Point mutations in a minibinder against a Chondromyces STAS/SEC14 domain-containing protein

The starting design is a 69-residue minibinder whose three helices all rest against a STAS/SEC14 domain-containing protein from Chondromyces.

Target sequence: MFLIKVDRIRALVLCTLWGRIELDEMRRFDTEFGDALTCLQGRNIRINADFRGLKPVAPQIAEILRRRQEHALDCGATKIAEVADSEVLSLQLTRIARESGADRITRRFPTDLAARVWLLDDQA

Starting design: HKSVSEELLDLLIALREEESRPPANPEARAKRIEAIYDRLIEIVQRLPDEEFDKFQRRFEQWVRERRRQ

This is the structural model for those sequences.
């Protein structure tokens, strides 16, 4: 399951993924997330990705995340906050972020509050 | 006989141990880490949600016990 919200005023993309995501659903996420990034291209994009309750994903799905992290960097993303409650998923997310290069702008938090505080802090 | 849960725990422990050591050969270490990771994801993808949740709790306890030592 997924949900995407775009705050055009703050150039903020809020996404939530949870449960067992299959490829068909992930392809829909891929389209919507890509559209959000394109819409905000060139701005100071900040991304909040809430992965609480997400099961580790298949390699094909991990590749979609990797490509969209590259796309986010190309569009001007400066901060990615990930909220995660699973050690196995966190391992997977760390590898994906290293492969995309997004690890430089990504931080992971156990709670939504901690992620929001960091994400909306305007300091570098 | 190892259960699936025990195999997953062994893989995660092995992964953390590979990552914690200075590499004598970084390319060889990266290949071993990739193999462990690939096997881990393969097993987790086939695992029922209840069994995955049980494993997650067991691994989290293992991590906490290592921190106390």
């Amino acid at each position: 399951m997924f949900l995407i919200k775009v705050d055009r005023i703050r150039a903020l993309v809020l996404c939530t993924l949870w449960g067992r995501i299959e490829l068909d659903e992930m392809r829909r996420f891929d389209t919507e997330f890509g559209d959000a990034l394109t819409c905000l291209q060139g701005r100071n994009i900040r991304i909040n990705a809430d992965f609480r309750g997400l099961k580790p994903v298949a390699p094909q799905i991990a590749e979609i995340l990797r490509r969209r992290q590259e796309h986010a960097l190309d569009c001007g993303a400066t901060k990615i906050a990930e909220v995660a409650d699973s050690e196995v998923l966190s391992l997977q997310l760390t590898r994906i972020a290293r492969e995309s290069g997004a690890d430089r702008i990504t931080r992971r938090f156990p709670t939504d509050l901690a992620a929001r505080v960091w994400l909306l802090d305007d300091q570098a | 006989h190892k259960s699936v849960s025990e195999e997953l725990l062994d893989l995660l422990i092995a992964l953390r141990e590979e990552e914690s050591r200075p590499p004598a050969n970084p390319e060889a270490r990266a290949k071993r880490i990739e193999a462990i990771y690939d096997r881990l994801i393969e097993i987790v993808q086939r695992l029922p949600d209840e069994e995955f949740d049980k494993f997650q709790r067991r691994f989290e306890q293992w991590v906490r016990e290592r921190r106390r030592q």

Structures and outcomes alike are computed, with each effect inferred by comparing predicted interfaces, and nothing is measured.

Binder L12 and L15, in helix 1, lie against target L91. In helix 2, binder Y37 meets target Q92 and R95, while binder V44 and Q45 cover the target loop from P56 to A58. The backbone of binder L47, in the following loop, hydrogen bonds to target R20. Helix 3 runs from target R20 and K55 across to S86, E87 and V88. Each candidate is built on the running best, initially this design, and compared with it.

The first candidate combines V44Y in helix 2 with E60K in helix 3, and is predicted to bind far less strongly than the running best. Originally, binder V44 sits against target P56, and binder E60 only grazes target D85 and E87. With both mutations, the binder has no reliable placement. Tyrosine may be too bulky for the space beside the proline, although the pair does not separate the two effects. Neither is kept.

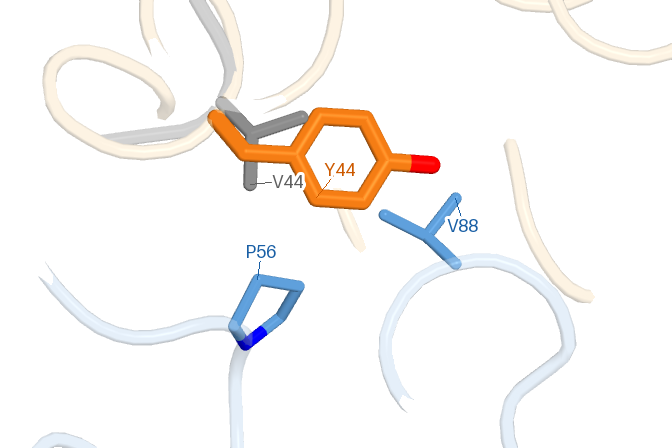
V44Y with target P56 and V88, showing the old side chain in gray, the new one in orange and target residues in blue. Dashes in these pictures mark polar contacts in a single prediction; a bond that most other predictions lack is treated as absent in the text.

Taken alone, F52L in helix 3 is expected to make the binder hold the target far less tightly. Binder F52 contacts target K55, P56 and V88, and with leucine no dependable complex emerges. The broad aromatic ring probably bridges the target's loop and helix in a way that a smaller, branched side chain cannot. F52 stays.

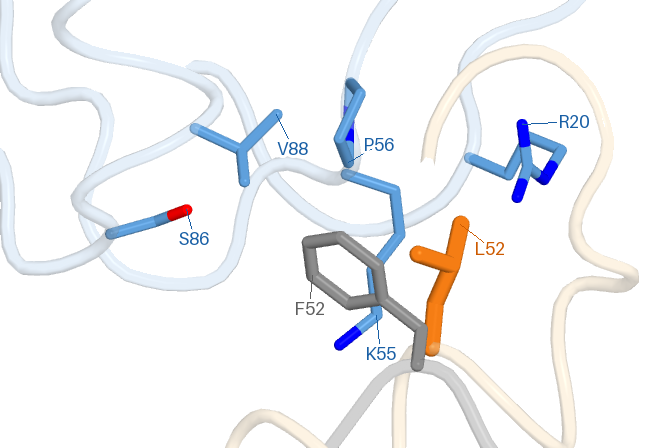
F52L with target R20, K55, P56, S86 and V88.

Engineered into the running best, L12H and D53S together greatly loosen predicted binding. Binder L12 had provided a nonpolar contact with target L91, and binder D53, in helix 3, a salt bridge with target K55. The variant's position on the target is uncertain. A more polar group beside the leucine or the missing charge beside the lysine could be responsible, and both mutations are discarded.

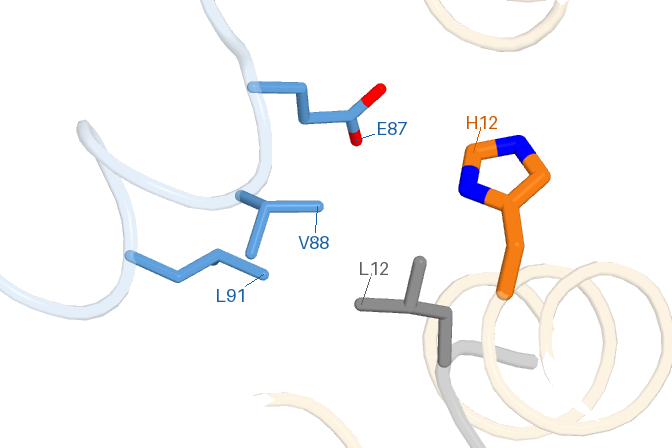
L12H with target E87, V88 and L91.

For E60D, the computed result is approximate parity with the running best. Whereas binder E60 hardly reaches the target, D60 hydrogen bonds to the backbone of target E87, and binder V63 also comes to rest on that residue. However, the aspartate lies close to the negative charge of E87, so repulsion may cancel the benefit. The mutation is not adopted.

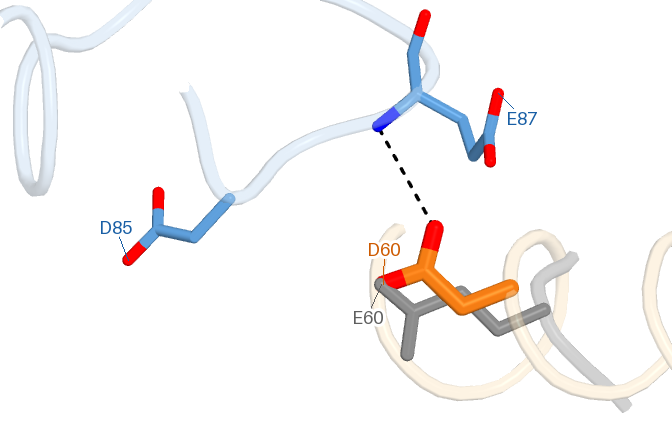
E60D with target D85 and E87.

With L12M in place, the binder is predicted to outperform the running best. Methionine at this helix 1 position contacts target L91 just as leucine does, so the contacts alone do not explain the gain. Its longer, flexible side chain may fit the nonpolar surface more closely. L12M is carried forward.

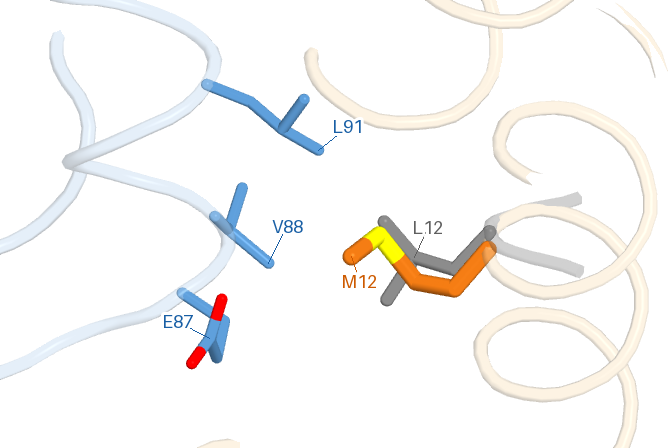
L12M with target E87, V88 and L91.

Within helix 3, the F59V change leaves predicted affinity essentially unaltered. Binder V59 leans on target E87 as the phenylalanine did. Binder R16 gains a salt bridge and binder V63 a contact with the same glutamate, while binder F52 loses touch with target V88. The ring at position 59 appears dispensable, but removing it brings no advantage, and F59 remains.

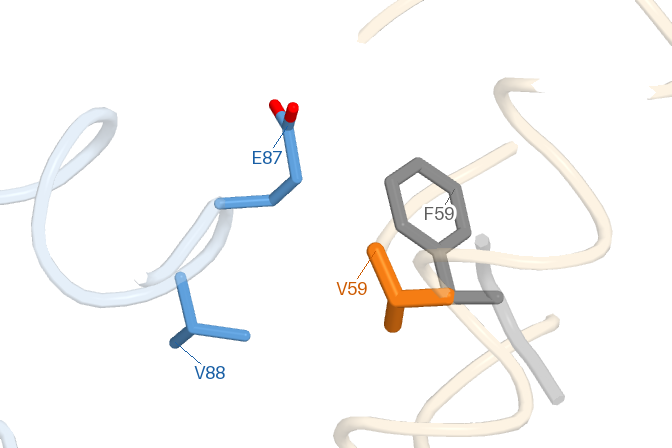
F59V with target E87 and V88.

The Q56D variant, also altered in helix 3, binds more strongly than the running best in the prediction. Binder Q56 lies against target S86 and hydrogen bonds to it. D56 preserves both interactions and adds hydrogen bonds to the backbone of target E87 and V88. These residues begin a target helix, where backbone NH groups lack helical partners, and a short carboxylate is well suited to capping them. This is the likely source of the gain, and Q56D joins L12M in the running best.

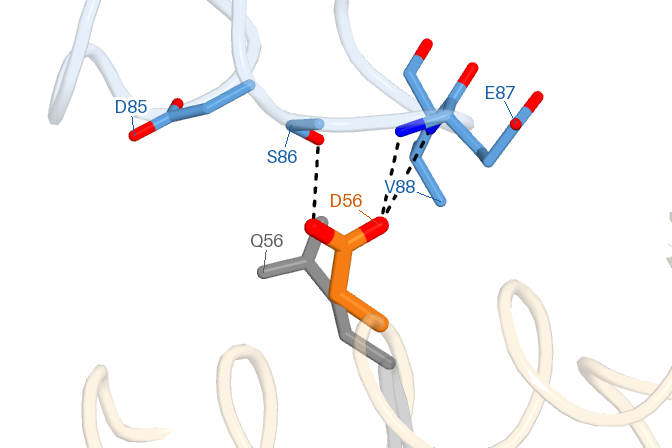
Q56D with target D85, S86, E87 and V88.

Taken together, M12K and E19D in helix 1 are expected to give far weaker binding. In the running best, binder M12 touches target V88 and L91, and binder E19 forms a salt bridge with target R98. Neither replacement maintains a contact. Binder L15 also leaves target L91, and binder Y37 leaves target Q92. New salt bridges, from binder E34 to target R98 and from binder D38 to target R95, evidently do not compensate. A charge on the nonpolar patch is a plausible cause, though the shortened acid may contribute. The pair is rejected.

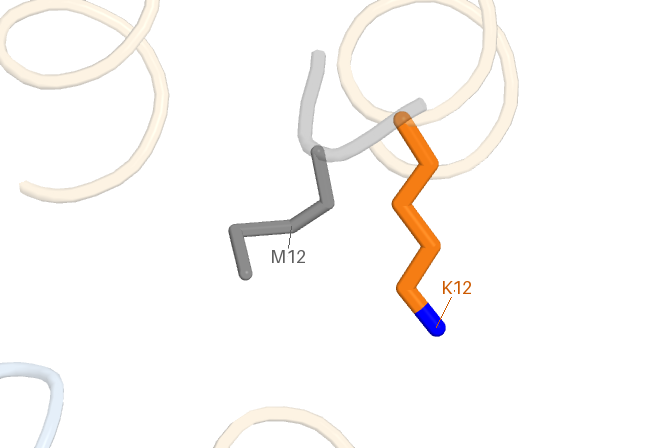
M12K, with the old binder laid onto the new pose and no target residue near enough to be drawn.

Introducing D49N at the start of helix 3 loosens modelled binding. Binder D49 forms a salt bridge with target R20 and rests against target K55. Asparagine keeps the K55 contact but offers R20 only a neutral hydrogen bond. Binder M12 and L15 also lose their hold on target L91, while binder I41 reaches it and binder E34 and D38 pair with target R95. The negative charge seems to help seat the binder between the two basic residues, and D49 is retained.

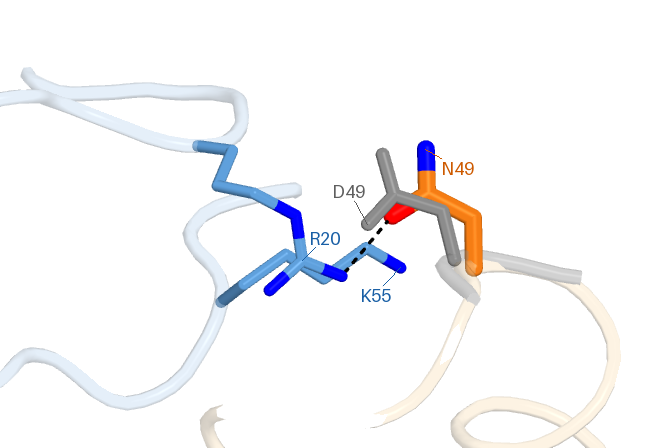
D49N with target R20 and K55.

For Q45G in helix 2, the predicted result is a loss relative to the running best. Binder Q45 lies along target V57 and A58 and hydrogen bonds to the backbone of target P56 and A58. Glycine keeps only the bond from its own backbone to target R20. Here too, helix 1 parts from target L91 as binder E34 and D38 engage target R95. The glutamine side chain probably anchors the binder on this loop, and glycine may also destabilize the helix. Q45 stays.

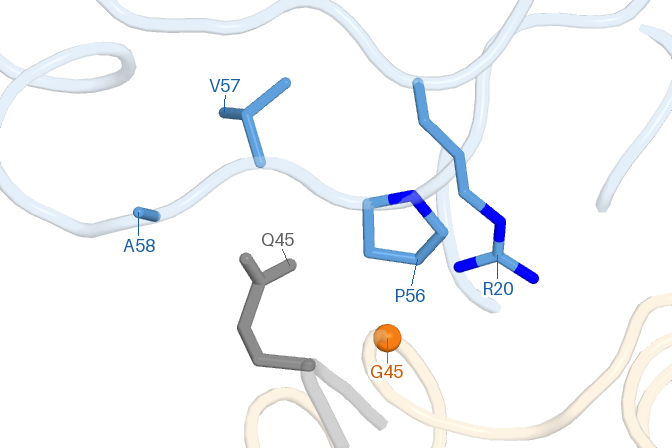
Q45G with target R20, P56, V57 and A58.

With F59M, the running best is roughly matched in predicted binding. Methionine takes over the ring's contact with target E87, while binder M12 slips off target V88. Like valine, it suggests that this position tolerates nonpolar side chains of different shapes. The running best is unchanged.

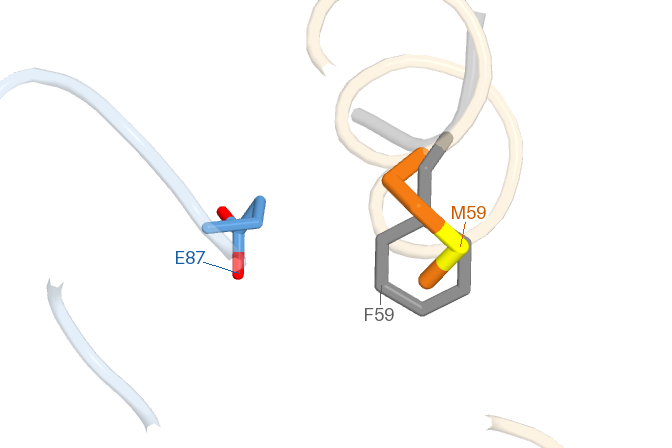
F59M with target E87.

Combining L47M, in the loop between helices 2 and 3, with E60K increases the binder's predicted affinity. Binder L47 by now only brushes target R20, whereas M47 hydrogen bonds to it through the backbone. Binder K60 lies against target E87, which E60 scarcely reached, and hydrogen bonds to the backbone of target D85. A positive charge should suit this acidic stretch, but the gain cannot be assigned to either mutation alone. The tolerance of K60 here points to V44Y as the likelier problem in the first candidate, although the background differs. Both L47M and E60K are carried forward.

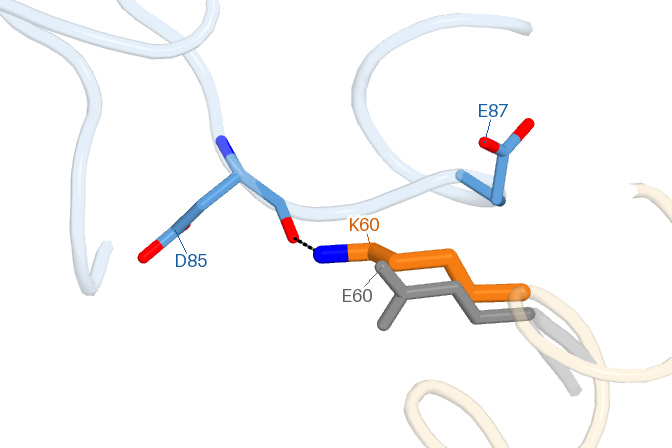
E60K with target D85 and E87.

The variant bearing L40F in helix 2 and D53R in helix 3 is computed to bind far less strongly than the running best. Binder F40 makes fuller contact with target V88 than the leucine did, but R53 gives up the salt bridge with target K55 and finds no lasting partner. That lysine instead pairs with binder D49 and the backbone of binder V44 and M47, and binder Y37 loses target L91. Charge reversal beside K55 is a reasonable explanation, though the larger ring could also displace helix 2. Neither mutation is kept.

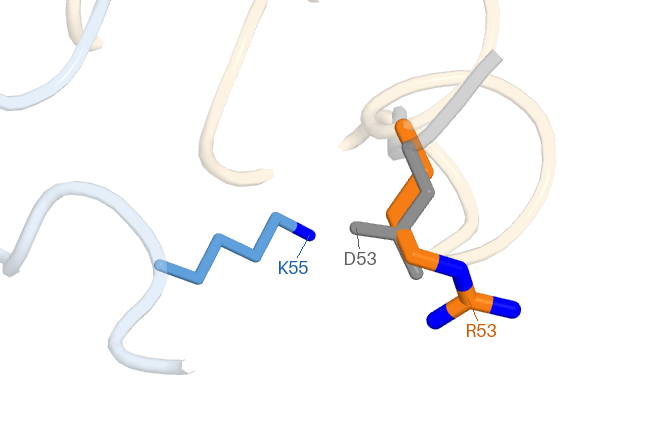
D53R with target K55.

On its own, A30K in helix 2 is expected to bind about as tightly as the running best. Neither alanine nor lysine makes a persistent contact with the target, so the added charge presumably has little to act on. It is not adopted.

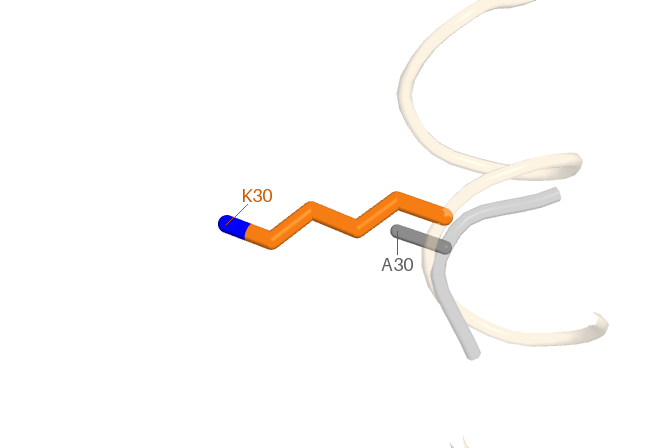
A30K, with no target residue within drawing distance.

Placed in the loop before helix 3, P48L weakens predicted binding. Binder P48 has no stable target contact and L48 merely skims target R20, so the contacts do not account for the loss. The rigid proline may hold the loop in a shape that presents its neighbours to R20. P48 is retained.

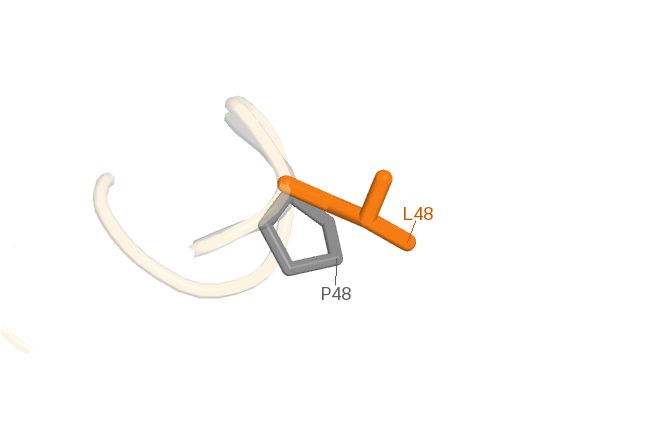
P48L, with no target residue close enough to appear.

For Q45L with M47S, the modelled result is a loss against the running best. Both binder positions keep their backbone hydrogen bonds to target R20, and L45 still covers target V57 and A58, but it cannot hydrogen bond to the backbone of target P56. Binder D56 also loses its bonds to target S86 and the E87 backbone, while salt bridges appear from binder R16 to target E87 and from binder E34 to target R95. As with Q45G, the missing amide may matter, although serine at position 47 could share responsibility. The pair is dropped.

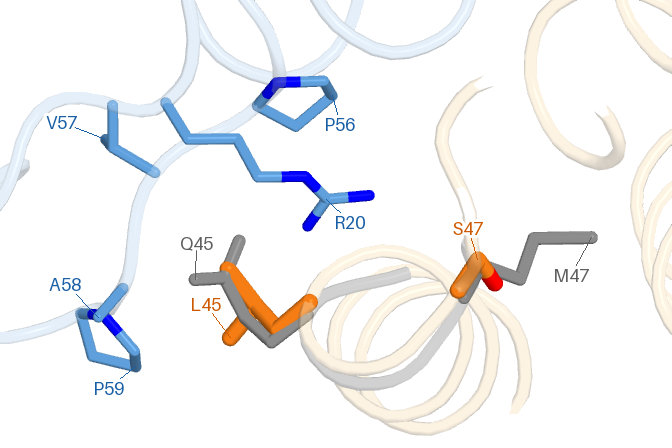
Q45L and M47S with target R20, P56, V57, A58 and P59.

With E19L in helix 1, the running best is about equalled in predicted binding. Binder E19 is at this stage only in glancing contact with target R98, and leucine makes no sustained contact. The position appears peripheral, which suggests that M12K was the more damaging half of the earlier M12K and E19D pair. E19 remains.

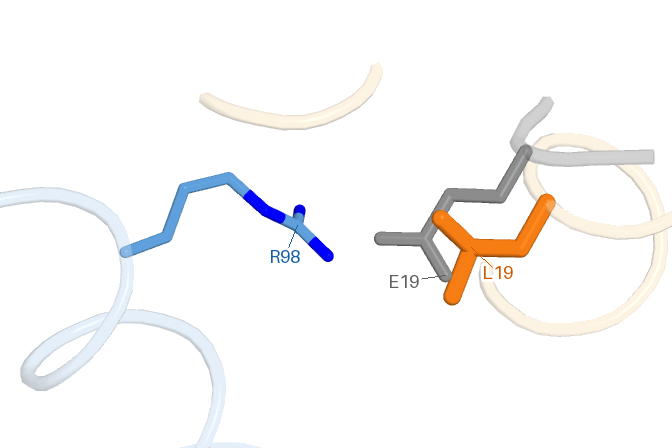
E19L with target R98.

The best design overall carries L12M, L47M, Q56D and E60K. It is predicted to bind far better than the starting design, and its interface is modelled with confidence.

Final design: HKSVSEELLDLMIALREEESRPPANPEARAKRIEAIYDRLIEIVQRMPDEEFDKFDRRFKQWVRERRRQ

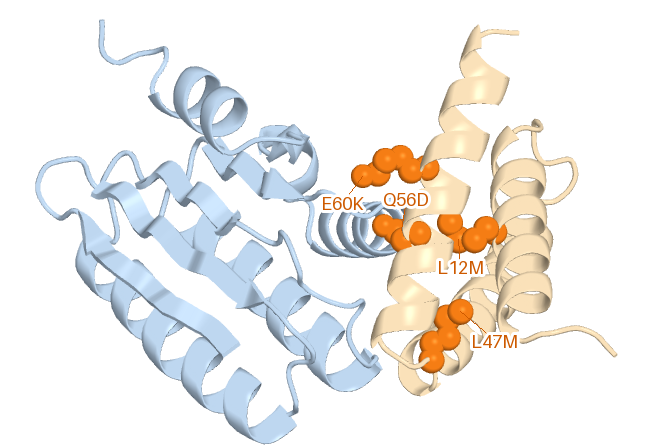
The whole final complex, with the target in pale blue, the binder in pale orange and the side chains that differ from the start as orange spheres.

Against this target, the predictions favor nonpolar cover for target V88 and L91, supplied by binder M12, L15, Y37 and F55, with methionine preferred to leucine at position 12. They favor an aromatic ring at binder position 52, spanning target K55, P56 and V88, and a glutamine at position 45 that can bond to the backbone of the target loop. Acidic side chains suit binder position 49, facing target R20, and probably position 53, facing target K55. Aspartate at binder position 56 caps the target helix at E87 and V88. Binder M47 and K60 are favored as a pair, with the lysine beside target D85 and E87. Binder positions 19, 30 and 59 accept the single mutations tried with little effect.

The predictions argue against leucine in place of binder F52 or P48, glycine in place of Q45, and removal of the charge on D49. On the less direct evidence of paired mutations, they also disfavor a bulky residue at binder position 44, a polar or charged one at 12, and loss of the acid at 53. Extra salt bridges to target R95 or R98 do not appear to make up for losing the nonpolar contacts around target L91.